Substitutions in a nanobody against the HicA toxin

A glutamine on a strand, just past a helix and a pair of glycines, is the most distinctive residue of this site on HicA, the toxin of a toxin-antitoxin system from Pseudomonadota. The binder is a nanobody, and both chains are numbered sequentially, with no antibody scheme. All structures here are models, so every effect on binding is a prediction and none is a measurement.

Target sequence: MKSRHRKTLEAIFRTPTSAAVVFSDIEALVIHLGGQVLEREGSRVRLVLGDVQWRCHRPPSGKEAKKYQVEEAREFLQRAGVEP

Starting nanobody: EVQLVESGGGLVEAGGSLRLSCVASGLTASEYTLAWFRQVPGQEREFVSHISTDGDFTYYADSVKGRFTISRDNAKNAMYLQMNELKPDDTAVYYCAANKPSRSSSSYLLDLYFWGQGTQVTVSS

Co-folded model of the target and the binder:
Amino acid sequence: MKSRHRKTLEAIFRTPTSAAVVFSDIEALVIHLGGQVLEREGSRVRLVLGDVQWRCHRPPSGKEAKKYQVEEAREFLQRAGVEP
Amino acid sequence: EVQLVESGGGLVEAGGSLRLSCVASGLTASEYTLAWFRQVPGQEREFVSHISTDGDFTYYADSVKGRFTISRDNAKNAMYLQMNELKPDDTAVYYCAANKPSRSSSSYLLDLYFWGQGTQVTVSS
Repeated sequence: MKSRHRKTLEAIFRTPTSAAVVFSDIEALVIHLGGQVLEREGSRVRLVLGDVQWRCHRPPSGKEAKKYQVEEAREFLQRAGVEP
Repeated sequence: EVQLVESGGGLVEAGGSLRLSCVASGLTASEYTLAWFRQVPGQEREFVSHISTDGDFTYYADSVKGRFTISRDNAKNAMYLQMNELKPDDTAVYYCAANKPSRSSSSYLLDLYFWGQGTQVTVSS
């Protein structure tokens, strides 16, 4: 795994939950792991890894994910068998 | 033109093993996530396994975990599925699939893949 994606993965799993994780870095990590980002109408996106899915709202370009979104991303990755 | 060609399917008794191969042309496999799906007539294609572009991450559907092993050989532009402890429920057409990691506006996941023509696996009881 490339250093950039490793850093993103570690950041997603930090406690207390980070407010500094850029949402597009989460998307890039999922794509690197072999998943997909399916863009829906408006800000809706569906991230898919294997047979596990996460539906959420993408913030404006370049913005950090909300803390609750980082927690949801962590749970999504855990369900897909991904650990830091 | 992208082509994915599966081989290695056949008839096997329950408890047996098969090894599926997929050879790609028209793409550089190391740029693609590679996956196996399977389909029983009258049902949608079911995810089986995928392997990341560099092979350092693999993922398996629960129904095959511990019995199937996906691997890739980027020098040969190839991917493999070793299927052990086969069960009658594993009977299906197995498809090799490739997707270049990206974003999509499609709402249907299966539209994101290039697909092979499939190879039949039949497991007799």

That glutamine is Q36, and the binder's CDR3 lies along its strand. CDR1 and CDR2 meet the target's helix end and glycine loop, H32 to G34, while CDR2 and framework residue F47 reach the target's L49 to D51. Each mutant is made from the running best and compared with it, and substitutions always refer to the binder.

S52->N is predicted to bind more tightly. The CDR2 serine only grazes the target's H32 and L33, whereas asparagine hydrogen bonds to the H32 backbone and rests against L33. The longer amide plausibly reaches a backbone group left available where the helix ends. The binder's S102 also gains a hydrogen bond to Q36. This mutant becomes the running best.

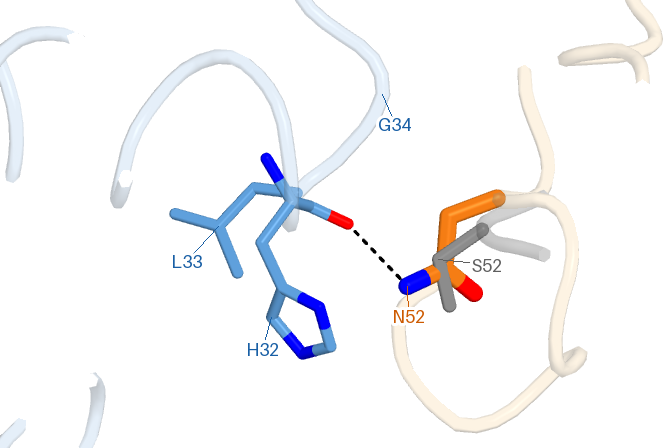
S52->N beside target H32, L33 and G34, with the old side chain in gray, the new one in orange and target residues in blue. In every panel, a dashed line is a polar contact in that particular model; the discussion ignores those that don't recur across predictions.

N52->R + D56->L is strongly disfavored by the calculation. Both substitutions remove CDR2 side chains that hydrogen bond to the target backbone, N52 at H32 and D56 at M1. The mutant cannot be placed reliably on the target, so its contacts are unknown and neither substitution can be singled out.

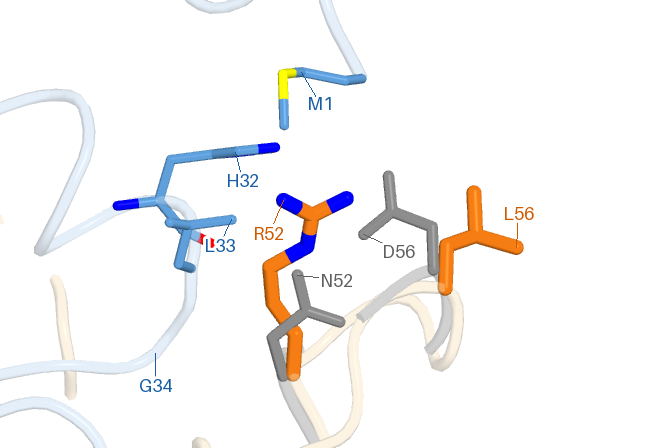
N52->R + D56->L laid onto the earlier design's pose, near target M1, H32, L33 and G34.

F57->P is expected to be a much weaker binder. The phenylalanine in CDR2 covers a hydrophobic patch formed by the target's L33, L49 and V82. Proline offers far less surface and restricts the backbone, and either could explain why no dependable complex emerges.

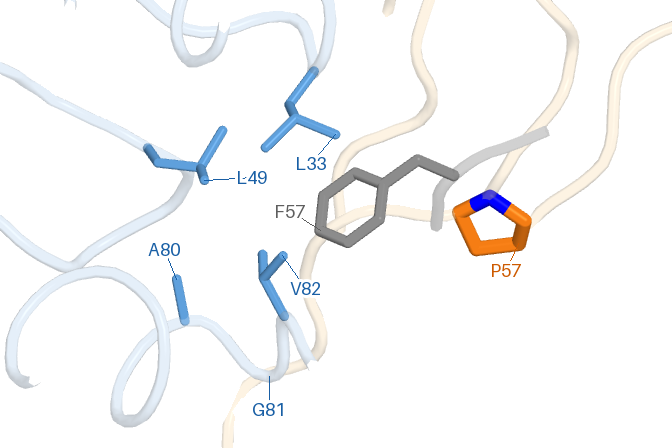
F57->P laid onto the earlier design's pose, near target L33, L49 and V82.

With Y59->W, the nanobody is predicted to bind more weakly. The CDR2 tyrosine lies against the target's G50, D51 and A80 and hydrogen bonds to D51. Tryptophan keeps such a bond but moves its packing from D51 to V52 and G81, while the binder's S102 loses its bond to Q36. The larger ring may fit less comfortably between these target loops.

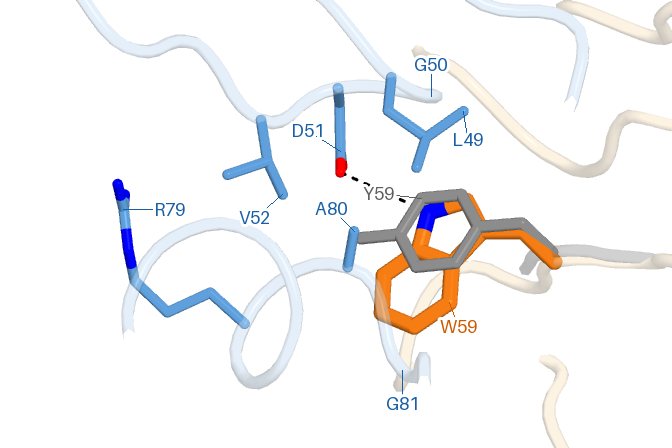
Y59->W among target G50, D51, V52, A80 and G81.

The calculation favors N99->L. Asparagine at this CDR3 position hydrogen bonds to the target's Q36, and leucine leans against it instead. The backbone of the binder's K100 also loses a bond to Q36. Covering the glutamine's carbon stem may be worth more than polar bonds that water could equally supply. The running best now carries S52->N + N99->L.

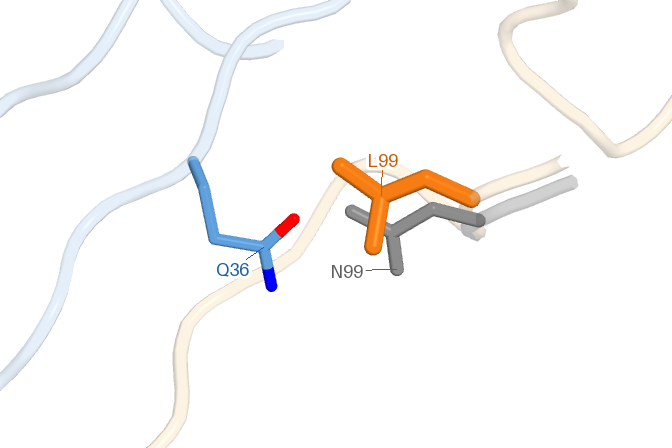
N99->L next to target Q36.

Y59->L + K100->R leaves predicted binding about the same. Leucine gives up the tyrosine's hydrogen bond to the target's D51 and its neighboring loop contacts, and settles on L49, which the binder's H50 and F57 cease to touch. In CDR3, both lysine and arginine only brush Q36. The tyrosine looks replaceable, although the two effects could be canceling. Neither substitution is kept.

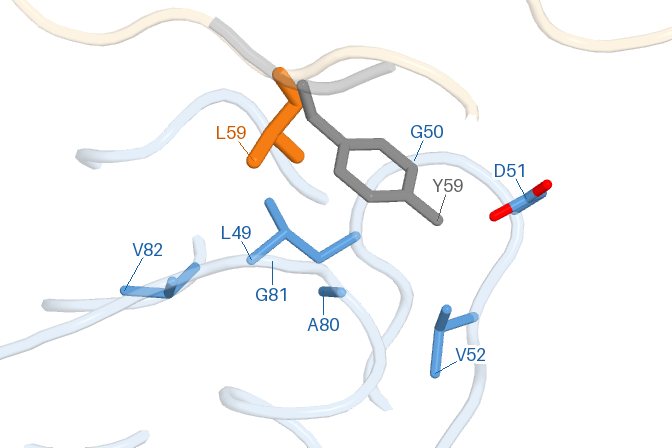
Y59->L near target L49, G50, D51 and A80.

S107->T is neither favored nor disfavored by the calculation. The serine in CDR3 bonds through its backbone to the target's R46, while threonine makes only glancing contact with R40. The binder's D56 also loses a bond to H32. These bonds seem to count for little, and the serine stays.

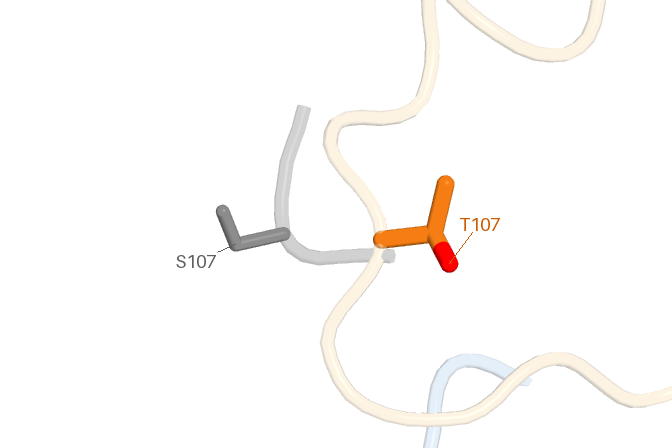
S107->T, with no target residue close enough to be drawn.

D56->Y + S102->M is expected to be a weaker binder. The aspartate hydrogen bonds to the target's H32 and M1 backbone, but tyrosine hardly reaches M1. Methionine in CDR3 preserves the backbone pairing with V37 and drops the serine's bonds to Q36. Elsewhere, the binder's H50 loses its bond to the target's L33 and L112 leaves Q36, though K100 regains a bond there. The net loss of polar contacts is a likely cause, but it cannot be assigned to either substitution.

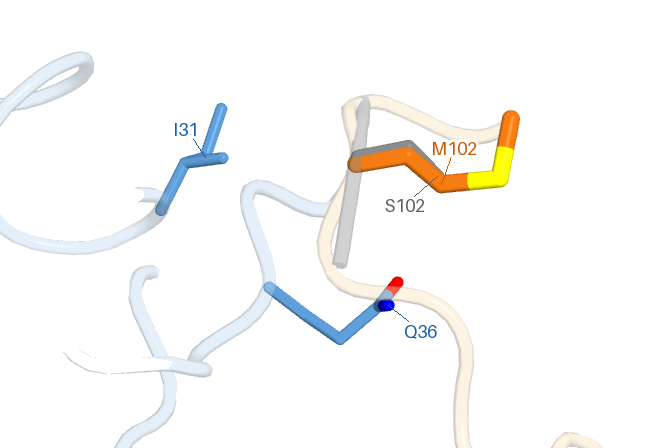
S102->M beside target I31 and Q36.

N52->S + S104->P is predicted to bind far more weakly. The reversion removes the asparagine that bonds to the target's H32. S104 in CDR3 pairs backbone to backbone with the target's V37 and E39, and proline has no amide hydrogen to donate. No trustworthy binding mode is found. Since the starting design docks with S52, the proline is the likelier culprit, though it is not tested alone.

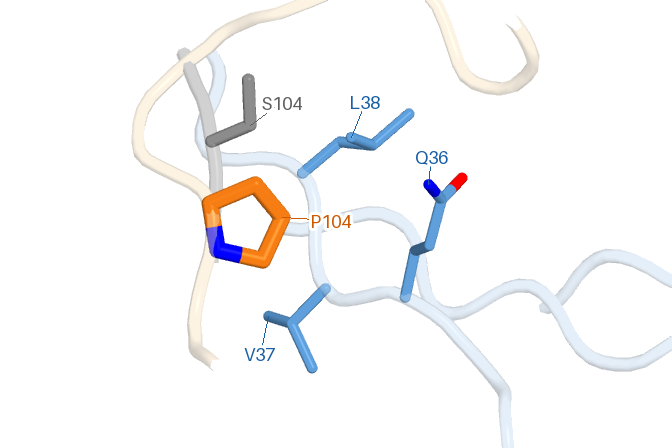
S104->P near target Q36, V37 and L38.

Y59->L + R103->D is expected to be a stronger binder. Leucine trades the tyrosine's bond to D51 for nonpolar contact with the target's L49 and G81. The CDR3 arginine forms a salt bridge with the target's E27 and touches I31 and V37, but also sits near the like charge of R58. Aspartate gives all this up and merely skims L38.

The nanobody shifts on the target. Its F57 reaches M1, and the backbones of K100 and S106 bond to Q36 and R46, while its H50 leaves L49, N52 leaves L33 and D56 loses its bond to H32. Because Y59->L brings no gain when paired with K100->R, relief of repulsion at 103 is a tempting explanation, but R103->D is not isolated. Both substitutions join the running best.

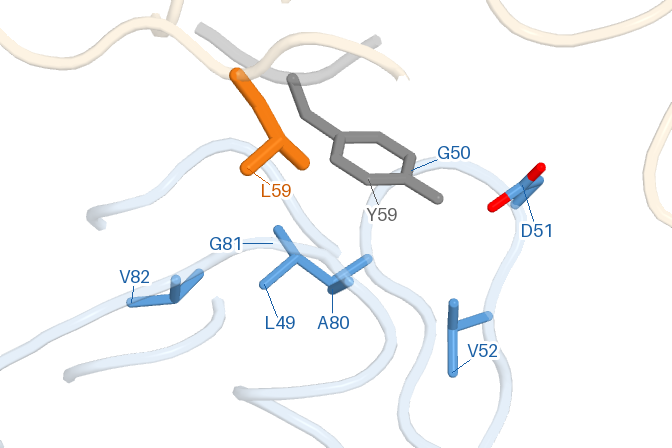
Y59->L with target L49, G50, D51 and G81.

F57->A is disfavored by the calculation. Phenylalanine now spans the target's M1 and L33, and alanine reaches only L33. The binder's L59 also comes away from G81. Alanine lacks proline's backbone restriction, so this result suggests that the ring's hydrophobic bulk matters in itself.

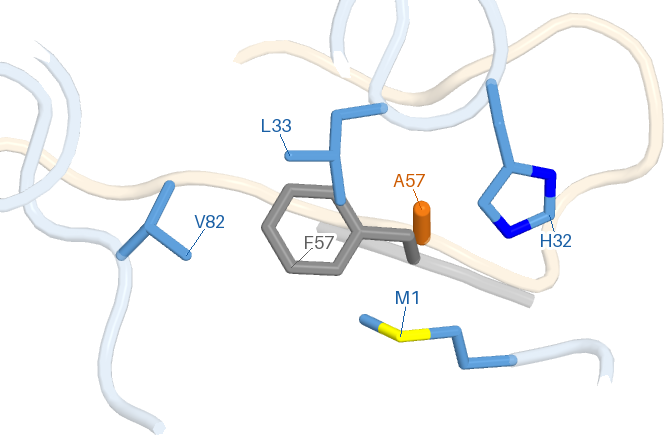
F57->A near target M1, H32, L33 and V82.

For T33->Q, the prediction is much weaker binding. This CDR1 threonine sits against the target's G34 and hydrogen bonds to its backbone. Glutamine still touches G34 but bonds to the I31 backbone instead, and the binder loses the contacts of F57 with M1 and S106 with R46. A glycine allows close approach, so a longer side chain may unsettle the surrounding fit.

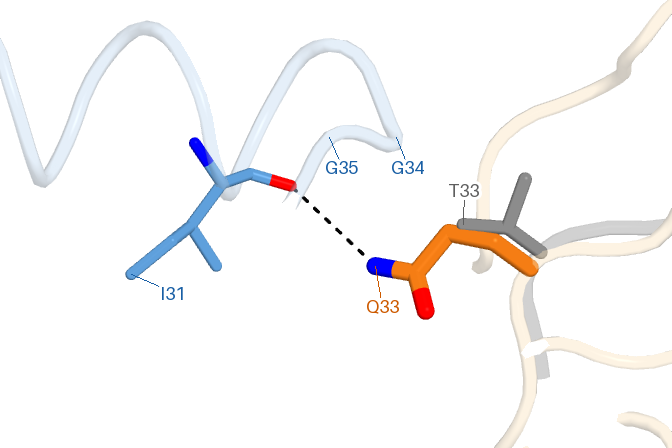
T33->Q beside target I31, G34 and G35.

P101->N makes no real difference to predicted binding. Proline and asparagine both lie at the fringe of the target's Q36, so this CDR3 side chain appears to contribute little. The running best is unchanged.

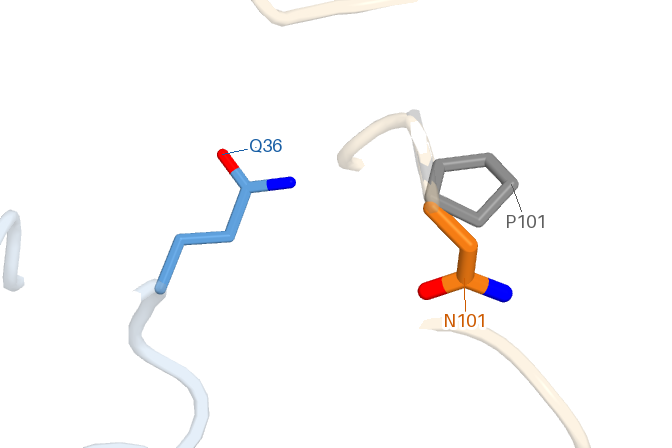
P101->N near target Q36.

H50->N is expected to be a weaker binder. The CDR2 histidine hydrogen bonds to the backbone of the target's L33 and lies against G34. Asparagine does neither and is left in faint contact with the target's G50. It can donate a hydrogen bond, but is probably too short to do so here.

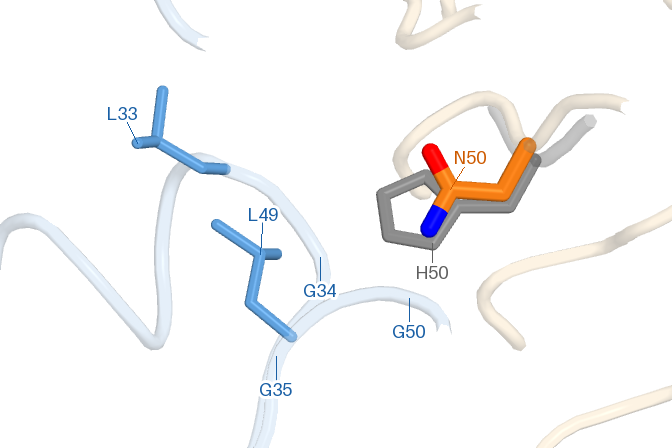
H50->N near target L33, G34, L49 and G50.

The calculation rates Y113->D about level with the running best. The CDR3 tyrosine scarcely meets the target's G50, whereas aspartate hydrogen bonds to Q36. The binder's P101 gains contacts with I31 and V37, and F47 bonds to D51, but L59 loses G81, S106 loses R46 and L109 loses D51. Gains and losses appear to balance, and the substitution is not kept.

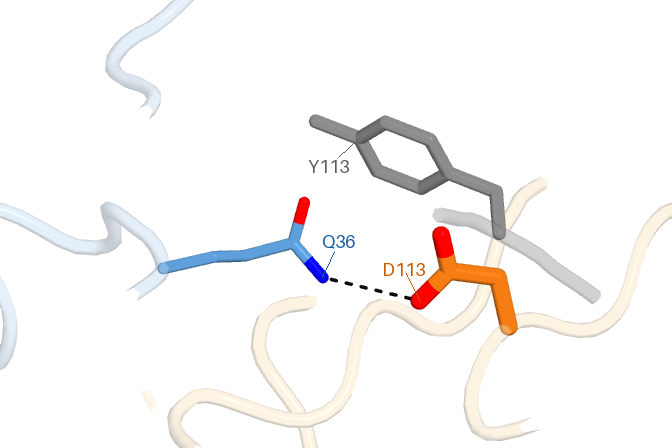
Y113->D beside target Q36, with the old binder laid onto the new pose.

T33->L is heavily disfavored by the calculation. Leucine keeps the threonine's contact with the target's G34 but cannot hydrogen bond to it. The binder's F47, F57 and L59 lose contact with D51, M1 and G81, respectively, and new contacts from D54 to H32 and L109 to Q36 evidently do not compensate. Taken with the glutamine result, this suggests that the position needs a compact side chain able to bond to G34.

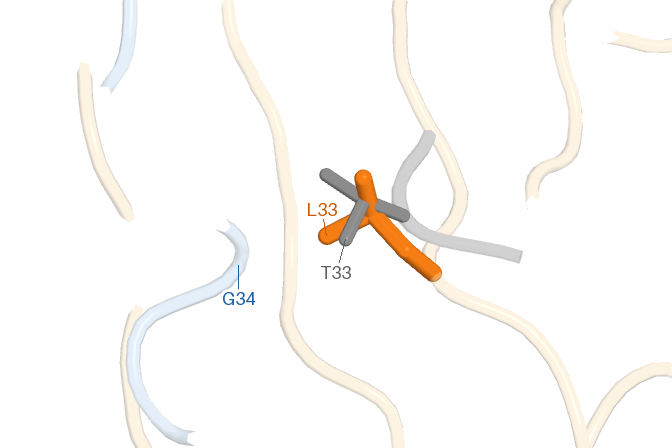
T33->L against target G34.

S106->T is predicted to bind about as tightly as the running best. Either residue bonds to the target's R46 through the CDR3 backbone, which the added methyl group leaves intact. Serine is retained.

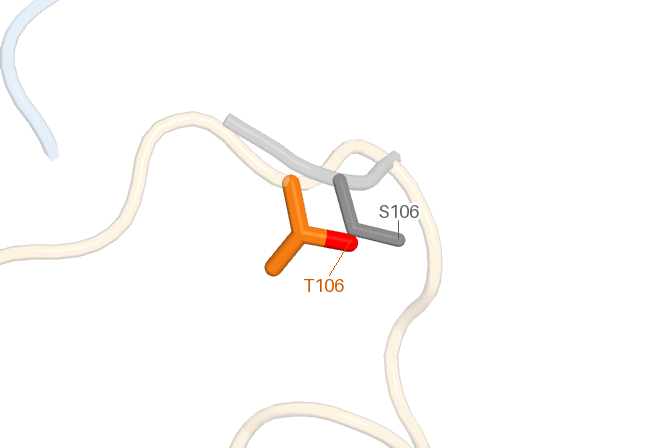
S106->T, with no target residue near enough to be shown.

With S106->G, expected binding is also essentially unchanged. The backbone bond to the target's R46 survives without any side chain, which suggests that the serine hydroxyl is dispensable. The running best stays as it is.

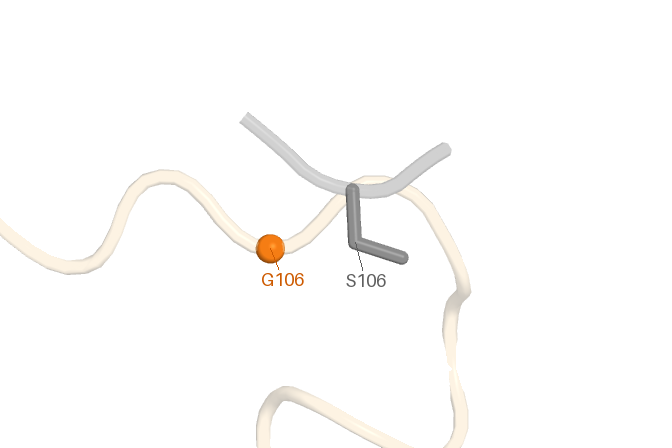
S106->G, with no target residue within drawing distance.

L112->M is expected to be neither a stronger nor a weaker binder. The CDR3 leucine rests on the target's strand residues L38 and V48, and methionine covers both while also reaching Q36. Either nonpolar side chain seems adequate, and leucine remains.

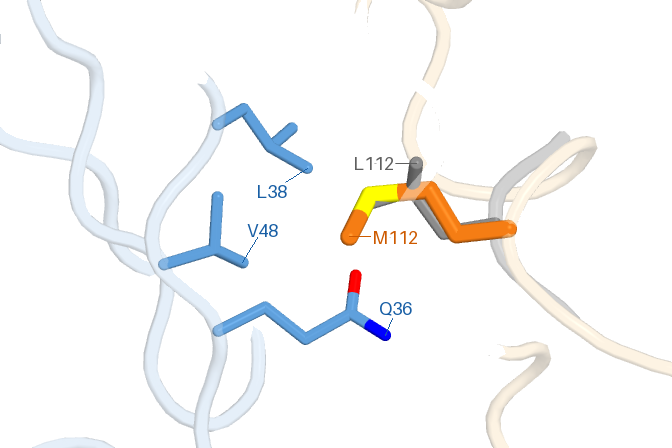
L112->M against target Q36, L38 and V48.

The best design overall carries S52->N + Y59->L + N99->L + R103->D. It is predicted to bind far more tightly than the starting nanobody, and its interface is modeled with confidence.

Final nanobody: EVQLVESGGGLVEAGGSLRLSCVASGLTASEYTLAWFRQVPGQEREFVSHINTDGDFTLYADSVKGRFTISRDNAKNAMYLQMNELKPDDTAVYYCAALKPSDSSSSYLLDLYFWGQGTQVTVSS

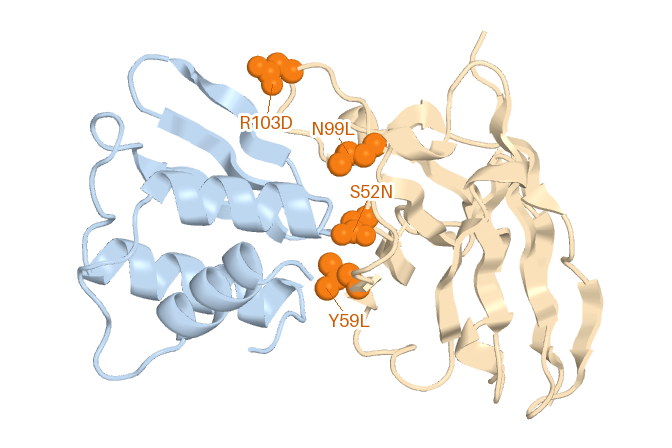
The whole final complex, with the target in pale blue, the binder in pale orange and the side chains that differ from the start as orange spheres.

Against this target, the predictions favor polar side chains of the right reach for the exposed backbone at the helix end. The binder's T33 bonds to G34, H50 to L33 and N52 to H32. Nearby, they favor hydrophobic cover, with a large ring at binder position 57 over the target's M1 and L33, and leucine at 99 against Q36. Leucine or methionine at 112 suits the target's L38 and V48, while the binder's F47 and L109 cover the loop at D51. Leucine at 59 and aspartate at 103 are favored as a pair, even at the cost of a salt bridge. Binder positions 101, 106, 107 and 113 tolerate the substitutions tried, without predicted gain.

The calculation disfavors longer side chains at binder position 33, asparagine at 50, alanine or proline at 57 and tryptophan at 59. On the less certain evidence of paired substitutions, it also argues against proline at 104, where CDR3 can pair with the target's strand, and against replacing D56 together with N52 or S102 by bulkier residues.